# Changes to a nanobody against Flavobacterium TonB

The target was the energy transducer TonB from Flavobacterium: MQKISVIKVESKPKNKLHGNDNKVYNLTLVKSLPKYPGGIEKFHVFLTKNYVVPKEVAEDEQPSGAVFATIIIEKDGAVSDIEILRDFGYGSGKELERVLRLCPNWIPATIDGEPVRCLYSIPYYVR

The starting nanobody, numbered sequentially along its chain, was: EVQLVESGGGLVQAGGSLRLSCVASGINVSLYLIAWYRQPPGNERDWVATIWFGFIFYADSVKGRFTVSRDNAKNTLYLQMNSLEPEDTATYYCWDVYSDIWGQGTLVTVSS

Here is the predicted structure of the unmutated complex.
Amino acid sequence: MQKISVIKVESKPKNKLHGNDNKVYNLTLVKSLPKYPGGIEKFHVFLTKNYVVPKEVAEDEQPSGAVFATIIIEKDGAVSDIEILRDFGYGSGKELERVLRLCPNWIPATIDGEPVRCLYSIPYYVR
Amino acid sequence: EVQLVESGGGLVQAGGSLRLSCVASGINVSLYLIAWYRQPPGNERDWVATIWFGFIFYADSVKGRFTVSRDNAKNTLYLQMNSLEPEDTATYYCWDVYSDIWGQGTLVTVSS
């Protein structure tokens, strides 16, 4: 289950403008997307540099696999709520979680210049 | 409300080609992390390919034969499958990682 904090104080009525102050926004709702410092290319370098390929994958040229995670980029840029949605075994997901906990603060998403909490999805291809 | 609808599956002979479509609503295919998976009969779902912003990744078993593309105006992803083999027989799904929503799937059968 995704931890999208669409906190509904009043569920039924659907036309609440802005639900809650601690809302987690999706990427389509923010004006400025969250950014890893130095951009997406530097984020890929960070992941590759810190990720330890599971022994089973490194020694057996098959199988490679993909790991999928979500994180929340907080108003101060901190990475939180790391959730591994799918992995391919061998501890591949846990290792991505470990690496993601090492992230420096990101540049947070904003709406009208104000930082907001934003859900972000991350793939990692392990080969 | 997020919905993903796959289409384009069918019966094809080995060596043939098919193009699958994943039409999305409630999400933006240019901003979201979306993956193609497949489920061979009686087996688990296997990762096929992923598109994430400007990056595309493929499983080794399909690399060089399958191509992912998108049409942002139609909010649609495509999976072009060439040089099909009987082992590619599966129900193919698109999956939005952000919402954890799957499409209903489209069946591809590759006969020898």

All structures and binding effects described here were predicted by a model, and none is an experimental finding.

1. A mutant carrying Y58E in CDR2 and S99N in CDR3 was compared with the starting nanobody, and its predicted binding was judged better. The backbone of binder Y58 had formed a hydrogen bond with target Y125, which E58 only grazed, while position 99 had no lasting contact before or after. Nearby, binder F57 gained packing against target P123. That may have helped, but neither change could be credited separately. Both were kept, and this mutant became the working design.

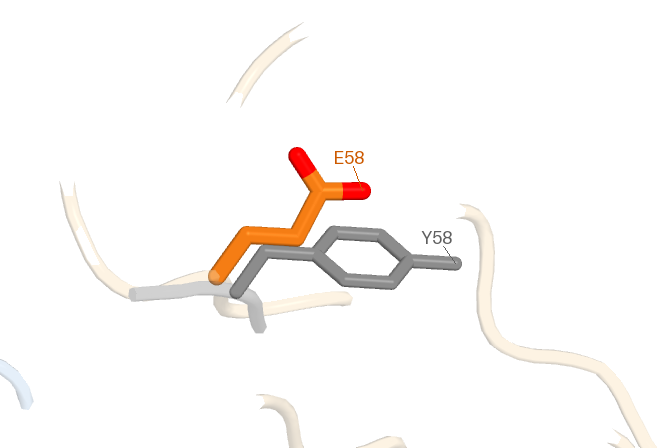
Y58E is shown with the old side chain gray and the new one orange; target residues, blue in the close-ups, are too distant to appear here. In every panel, a dashed line is a polar contact in that particular model; the description keeps to bonds found in a majority of the models.

2. With Y32W in CDR1, binding was expected to be poorer than that of the working design. Tyrosine had rested against target T28, and the larger tryptophan reached target N26 as well. Binder W52 gained contact with target Y120, but binder D60 lost its hydrogen bond to target S64. The added packing apparently did not repay the cost of fitting a bulkier ring, and Y32 was retained.

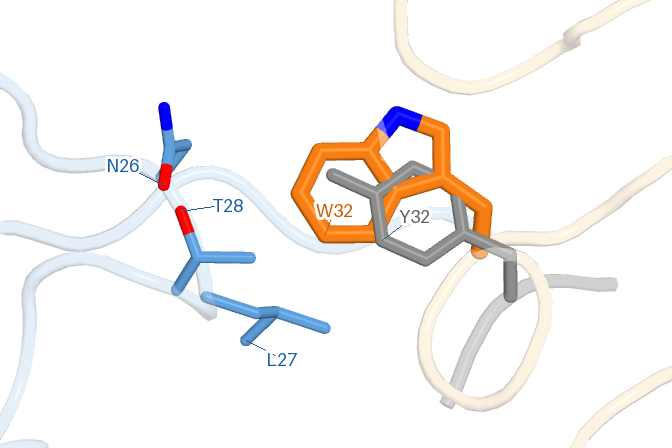
Y32W is shown beside target N26, L27 and T28.

3. W95M in CDR3 was predicted to weaken binding greatly. The tryptophan had spanned the target strand residues F68, L85 and R86, whereas methionine reached only R86. Binder Y37 also lost its packing on target F68 and R86, and binder L33 parted from target I122. New contacts at binder W52 and D60 did not compensate. The broad indole probably both covered this patch and supported its neighbours in a way that a narrow, flexible chain could not.

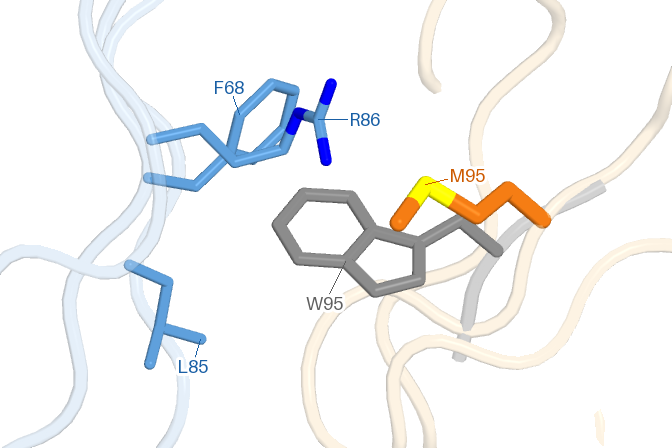
W95M is shown with target F68, L85 and R86.

4. Incorporating W52D in CDR2 was expected to reduce affinity severely. Tryptophan had lain against I40 and F43 of a target helix and P123 of a target strand. The mutant could not be placed reliably on the target, so its contacts were unknown. A short, charged aspartate was presumably ill suited to this nonpolar surface, where it would have to shed water while covering little of the area that the ring had occupied.

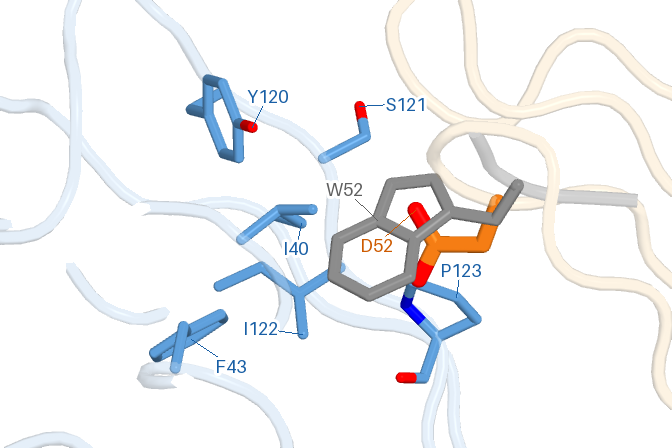
W52D is overlaid on the working design's pose, with target I40, F43 and Y120 through P123.

5. In the model, the CDR3 mutant Y98N performed better against the target than the working design. Tyrosine had packed against target N26 and L119; asparagine instead made a hydrogen bond to the L119 backbone. In CDR1, binder Y32 gained packing on target L27 and a hydrogen bond to its backbone, and binder L31 met target L33, although binder F55 in CDR2 left target I40. The smaller polar residue may have let CDR1 settle more closely. Y98N joined Y58E and S99N in the working design.

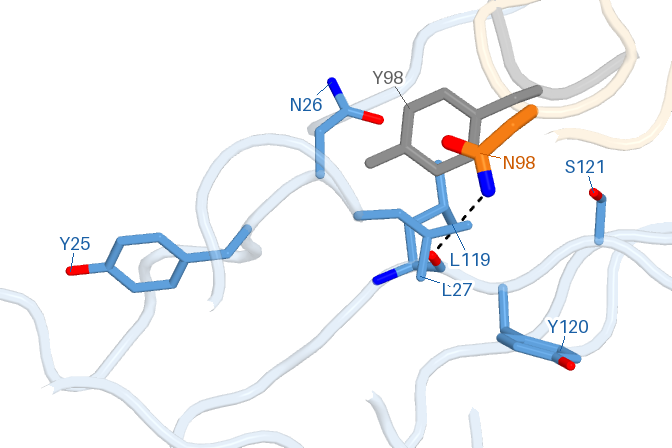
Y98N is shown with target Y25 through L27 and L119 through S121.

6. The CDR2 double mutant F55S and F57M was assessed against the new working design, and its computed binding was worse. Binder F55 had leaned on E41 and H44 of the target helix, but serine found no stable partner. M57 kept the packing of F57 on target P123 and Y125, while binder D60 lost its hydrogen bond to the backbone of target S64. Losing the helix contact was a plausible cause, though removal of either ring could have contributed. Neither change was kept.

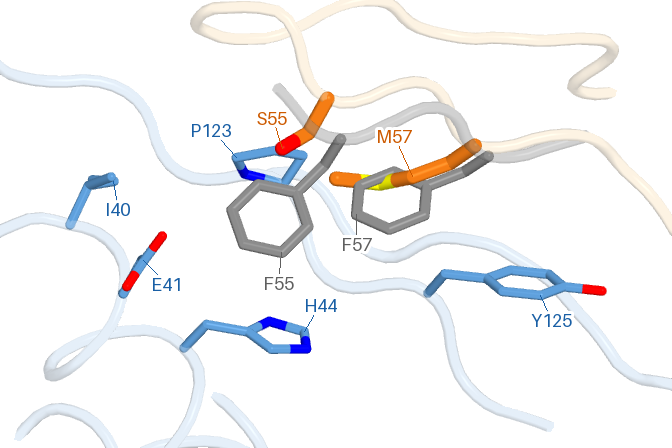
F55S and F57M are shown with target I40, E41, H44, P123 and Y125.

7. With G54E in CDR2, predicted binding was comparable to that of the working design. Neither glycine nor glutamate engaged the target consistently, which probably explained why the added charge was tolerated. Binder K63 came near the likewise positive target R127, without an evident net penalty. The change was not carried forward.

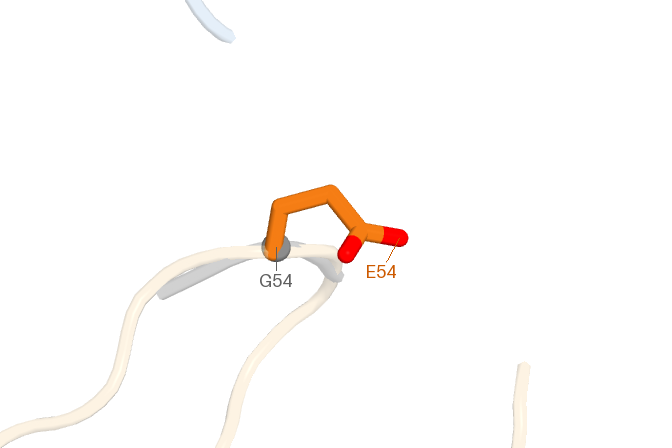
G54E is shown with no target residue near enough to draw.

8. F57Y in CDR2 had essentially no effect on modelled binding. Phenylalanine had packed against target P123 and Y125. Tyrosine kept the Y125 contact and formed a hydrogen bond with target H44, but the P123 contact lapsed, as did the bond from binder D60 to the backbone of target S64. Gains and losses appeared to cancel, and F57 stayed.

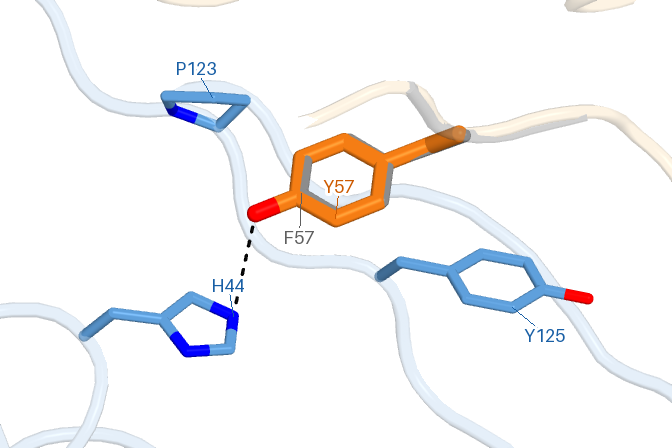
F57Y is shown with target H44, P123 and Y125.

9. Incorporating F57Y together with V97A in CDR3 was predicted to reduce affinity. Binder Y57 again bonded to target H44. Valine had sat against target F68 and S121, whereas alanine merely brushed target T70, L85 and S121. Binder W52 and N98 gained hydrogen bonds to target S121, but binder Y32 lost its bonds to the target backbone and binder Y37 left target R86. Since F57Y alone had been neutral, the shortened side chain at 97 was the likelier cause. The pair was dropped.

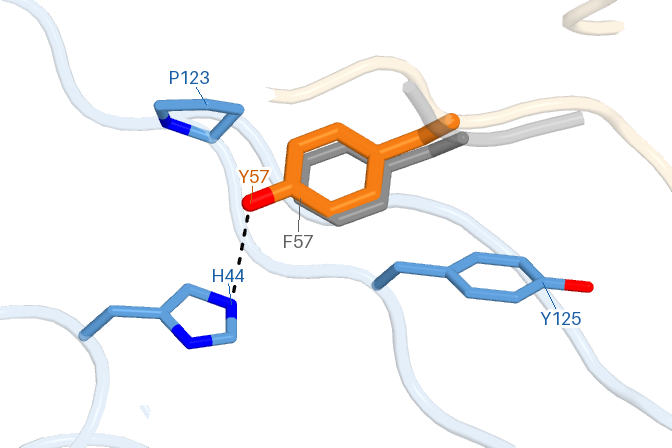
The F57Y change of this mutant is shown beside target H44, P123 and Y125.

10. Against the target, the CDR1 mutant L33K was computed to perform far worse than the working design. Binder L33 had nestled among the target strand residues F68, S121, I122 and P123. No dependable bound arrangement emerged with lysine, so new contacts could not be assigned. The likely difficulty was the burial of a long, positively charged side chain in a mostly nonpolar site.

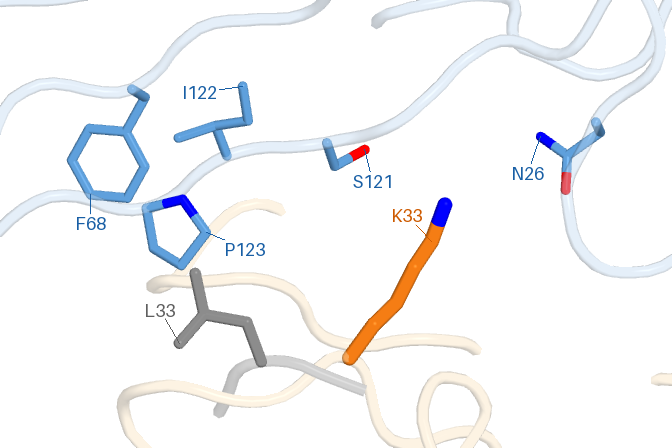
L33K is shown with target N26, F68, S121, I122 and P123.

11. The CDR2 mutant F53H was compared with the working design, and its predicted binding was judged equivalent. Histidine preserved the contact that phenylalanine had made with target I40 and added a hydrogen bond to target Y120, while binder K63 again approached target R127. A new hydrogen bond often yields little because it replaces bonds to water, and that may have applied here. F53 was retained.

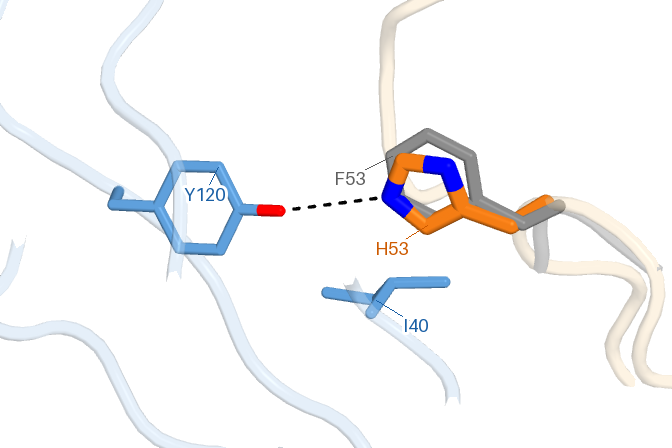
F53H is shown with target I40 and Y120.

12. When F53H was combined with E58Y, restoring the original tyrosine, binding was expected to be comparable to that of the working design. Binder H53 again touched target I40 and bonded to target Y120. The backbone hydrogen bond from binder E58 to target Y125 gave way to a glancing contact, and binder F57 lost target P123. Given that F53H alone was neutral, the side chain at 58 seemed to matter little in this background. Neither change was adopted.

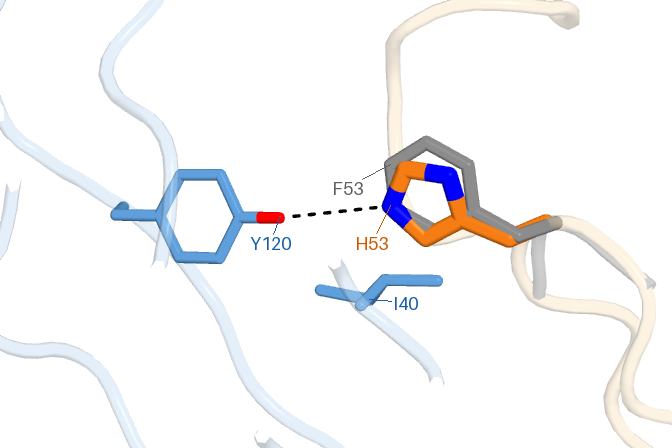
The F53H change of this mutant is shown beside target I40 and Y120.

13. Y32N and L33V, made together in CDR1, left predicted binding about the same. Binder Y32 had been hydrogen bonded to target L27 and T28, which asparagine only skimmed. Valine kept the packing of leucine on target F68, S121 and P123 but fell short of I122. Binder N98 gained hydrogen bonds to target S121, perhaps offsetting these losses. A smaller aliphatic residue at 33 thus seemed tolerable, at least in this pairing, but the working design stood.

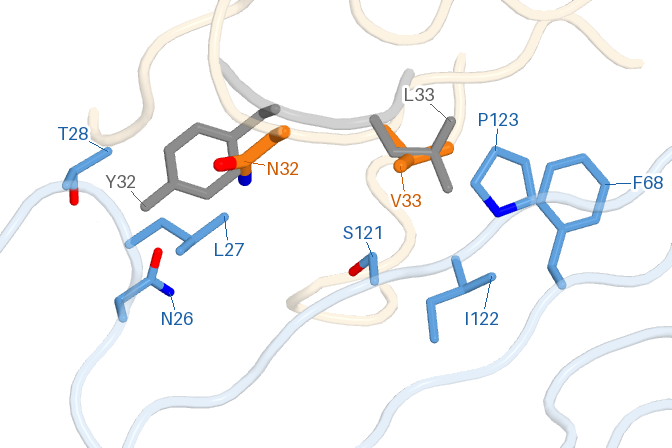
Y32N and L33V are shown with target N26 through T28, F68 and S121 through P123.

14. Incorporating L33S with F57Y was expected to lower affinity. Serine at binder position 33 touched only target P123, giving up F68, S121 and I122. Binder Y57 kept its packing and bonded to target H44. Elsewhere, binder T50 and F55 gained contacts, while binder Y32 lost its bond to the backbone of target L27. With F57Y neutral by itself, the result suggested that serine was too small and polar for the site. The mutant was set aside.

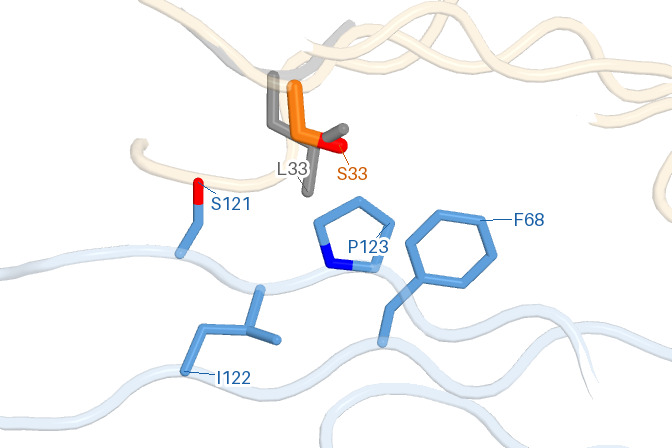
L33S is shown with target F68, S121, I122 and P123.

15. In the prediction, the F57L mutant performed worse against the target than the working design. Leucine still lay against target P123 and Y125, and binder F53 gained contact with target Y120. Binder D60 lost its bond to the backbone of target S64, but that had also happened with the neutral F57Y, so the contacts did not explain the decline. A flat aromatic ring may simply have fitted the proline and tyrosine better than a branched chain did.

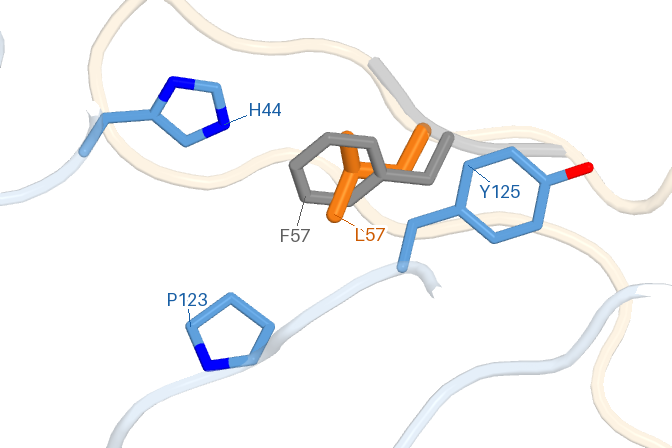
F57L is shown with target H44, P123 and Y125.

16. A mutant with L33F and F57Y was weighed against the working design, and its modelled binding was judged worse. Both positions kept their target partners, though Y57 made no bond to target H44. Binder V97 and N98 gained contacts, but binder A35 and T50 lost target F68, and binder Y37 lost target R86. Because F57Y alone was tolerated, the larger ring at 33 had probably pushed neighbouring residues off the target. Neither change was kept.

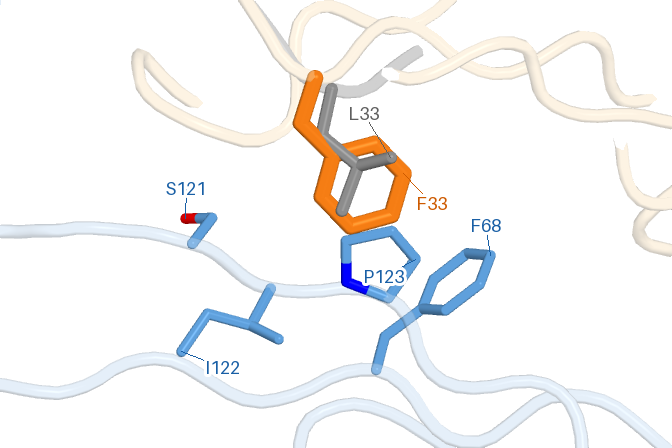
L33F is shown with target F68, S121, I122 and P123.

17. With S30E in CDR1, binding was predicted to remain comparable. Neither serine nor glutamate held a contact with the target. Binder N98 gained hydrogen bonds to target S121, while binder N99 lost its bond to target N26 and binder D60 its bond to the backbone of target S64. These shifts apparently balanced, and S30 was left in place.

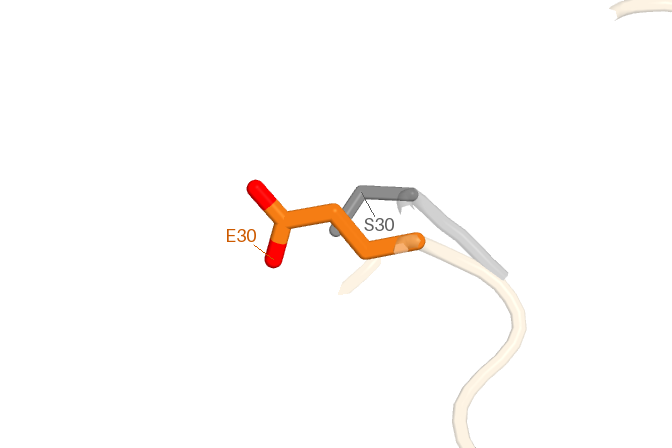
S30E is shown with no target residue close enough to appear.

18. W52Q was predicted to weaken binding greatly. Glutamine formed a hydrogen bond to the backbone of target S121 but surrendered the packing of tryptophan on target I40, F43 and P123. Amid other rearrangements, binder Y32 lost its bonds to the backbone of target L27 and T28. Taken with W52D, this suggested that losing the large nonpolar ring was costly even when the replacement carried no charge.

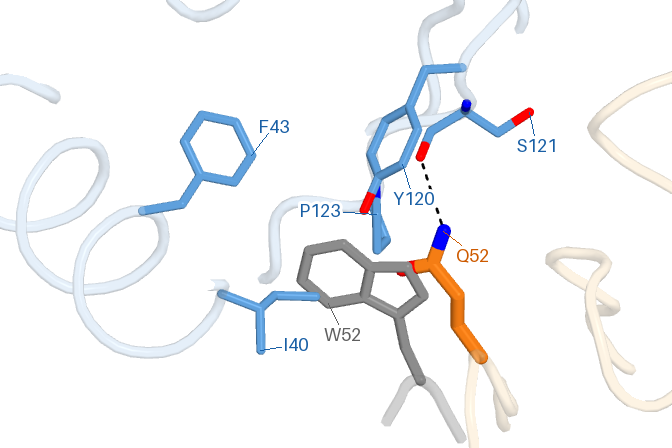
W52Q is shown with target I40, F43, Y120, S121 and P123.

The best design overall was mutant 5, which carried Y58E, Y98N and S99N and was predicted to bind far better than the starting nanobody, with a confidently modelled interface. Its sequence was: EVQLVESGGGLVQAGGSLRLSCVASGINVSLYLIAWYRQPPGNERDWVATIWFGFIFEADSVKGRFTVSRDNAKNTLYLQMNSLEPEDTATYYCWDVNNDIWGQGTLVTVSS

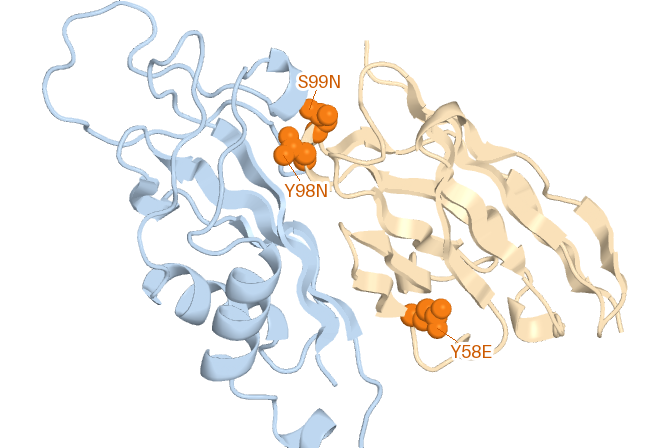
The final complex is shown with the target pale blue, the binder pale orange and the side chains changed by Y58E, Y98N and S99N as orange spheres.

The predictions favored a binder that covered the target's nonpolar strand surface and adjoining helix with well-fitted side chains. Large aromatic residues carried much of the interface: binder W52 on target I40, F43 and P123, and binder W95 on target F68, L85 and R86. Binder position 33 appeared to need a medium aliphatic residue, 97 more bulk than alanine, and 57 an aromatic ring, either phenylalanine or tyrosine. Framework Y37 and W47 of the binder also lay against target F68, but were never varied.

Around this core, the predictions favored asparagine over tyrosine at binder position 98, where it bonded to the target backbone, alongside hydrogen bonds from binder Y32, E58, D60 and N99. They tolerated glutamate at the noncontacting binder positions 30 and 54, and gave no net reward for extra hydrogen bonds at 53 or 57. They disfavored charged or small polar residues in the nonpolar core, replacement of the core tryptophans with slimmer side chains, and excess bulk at binder position 33.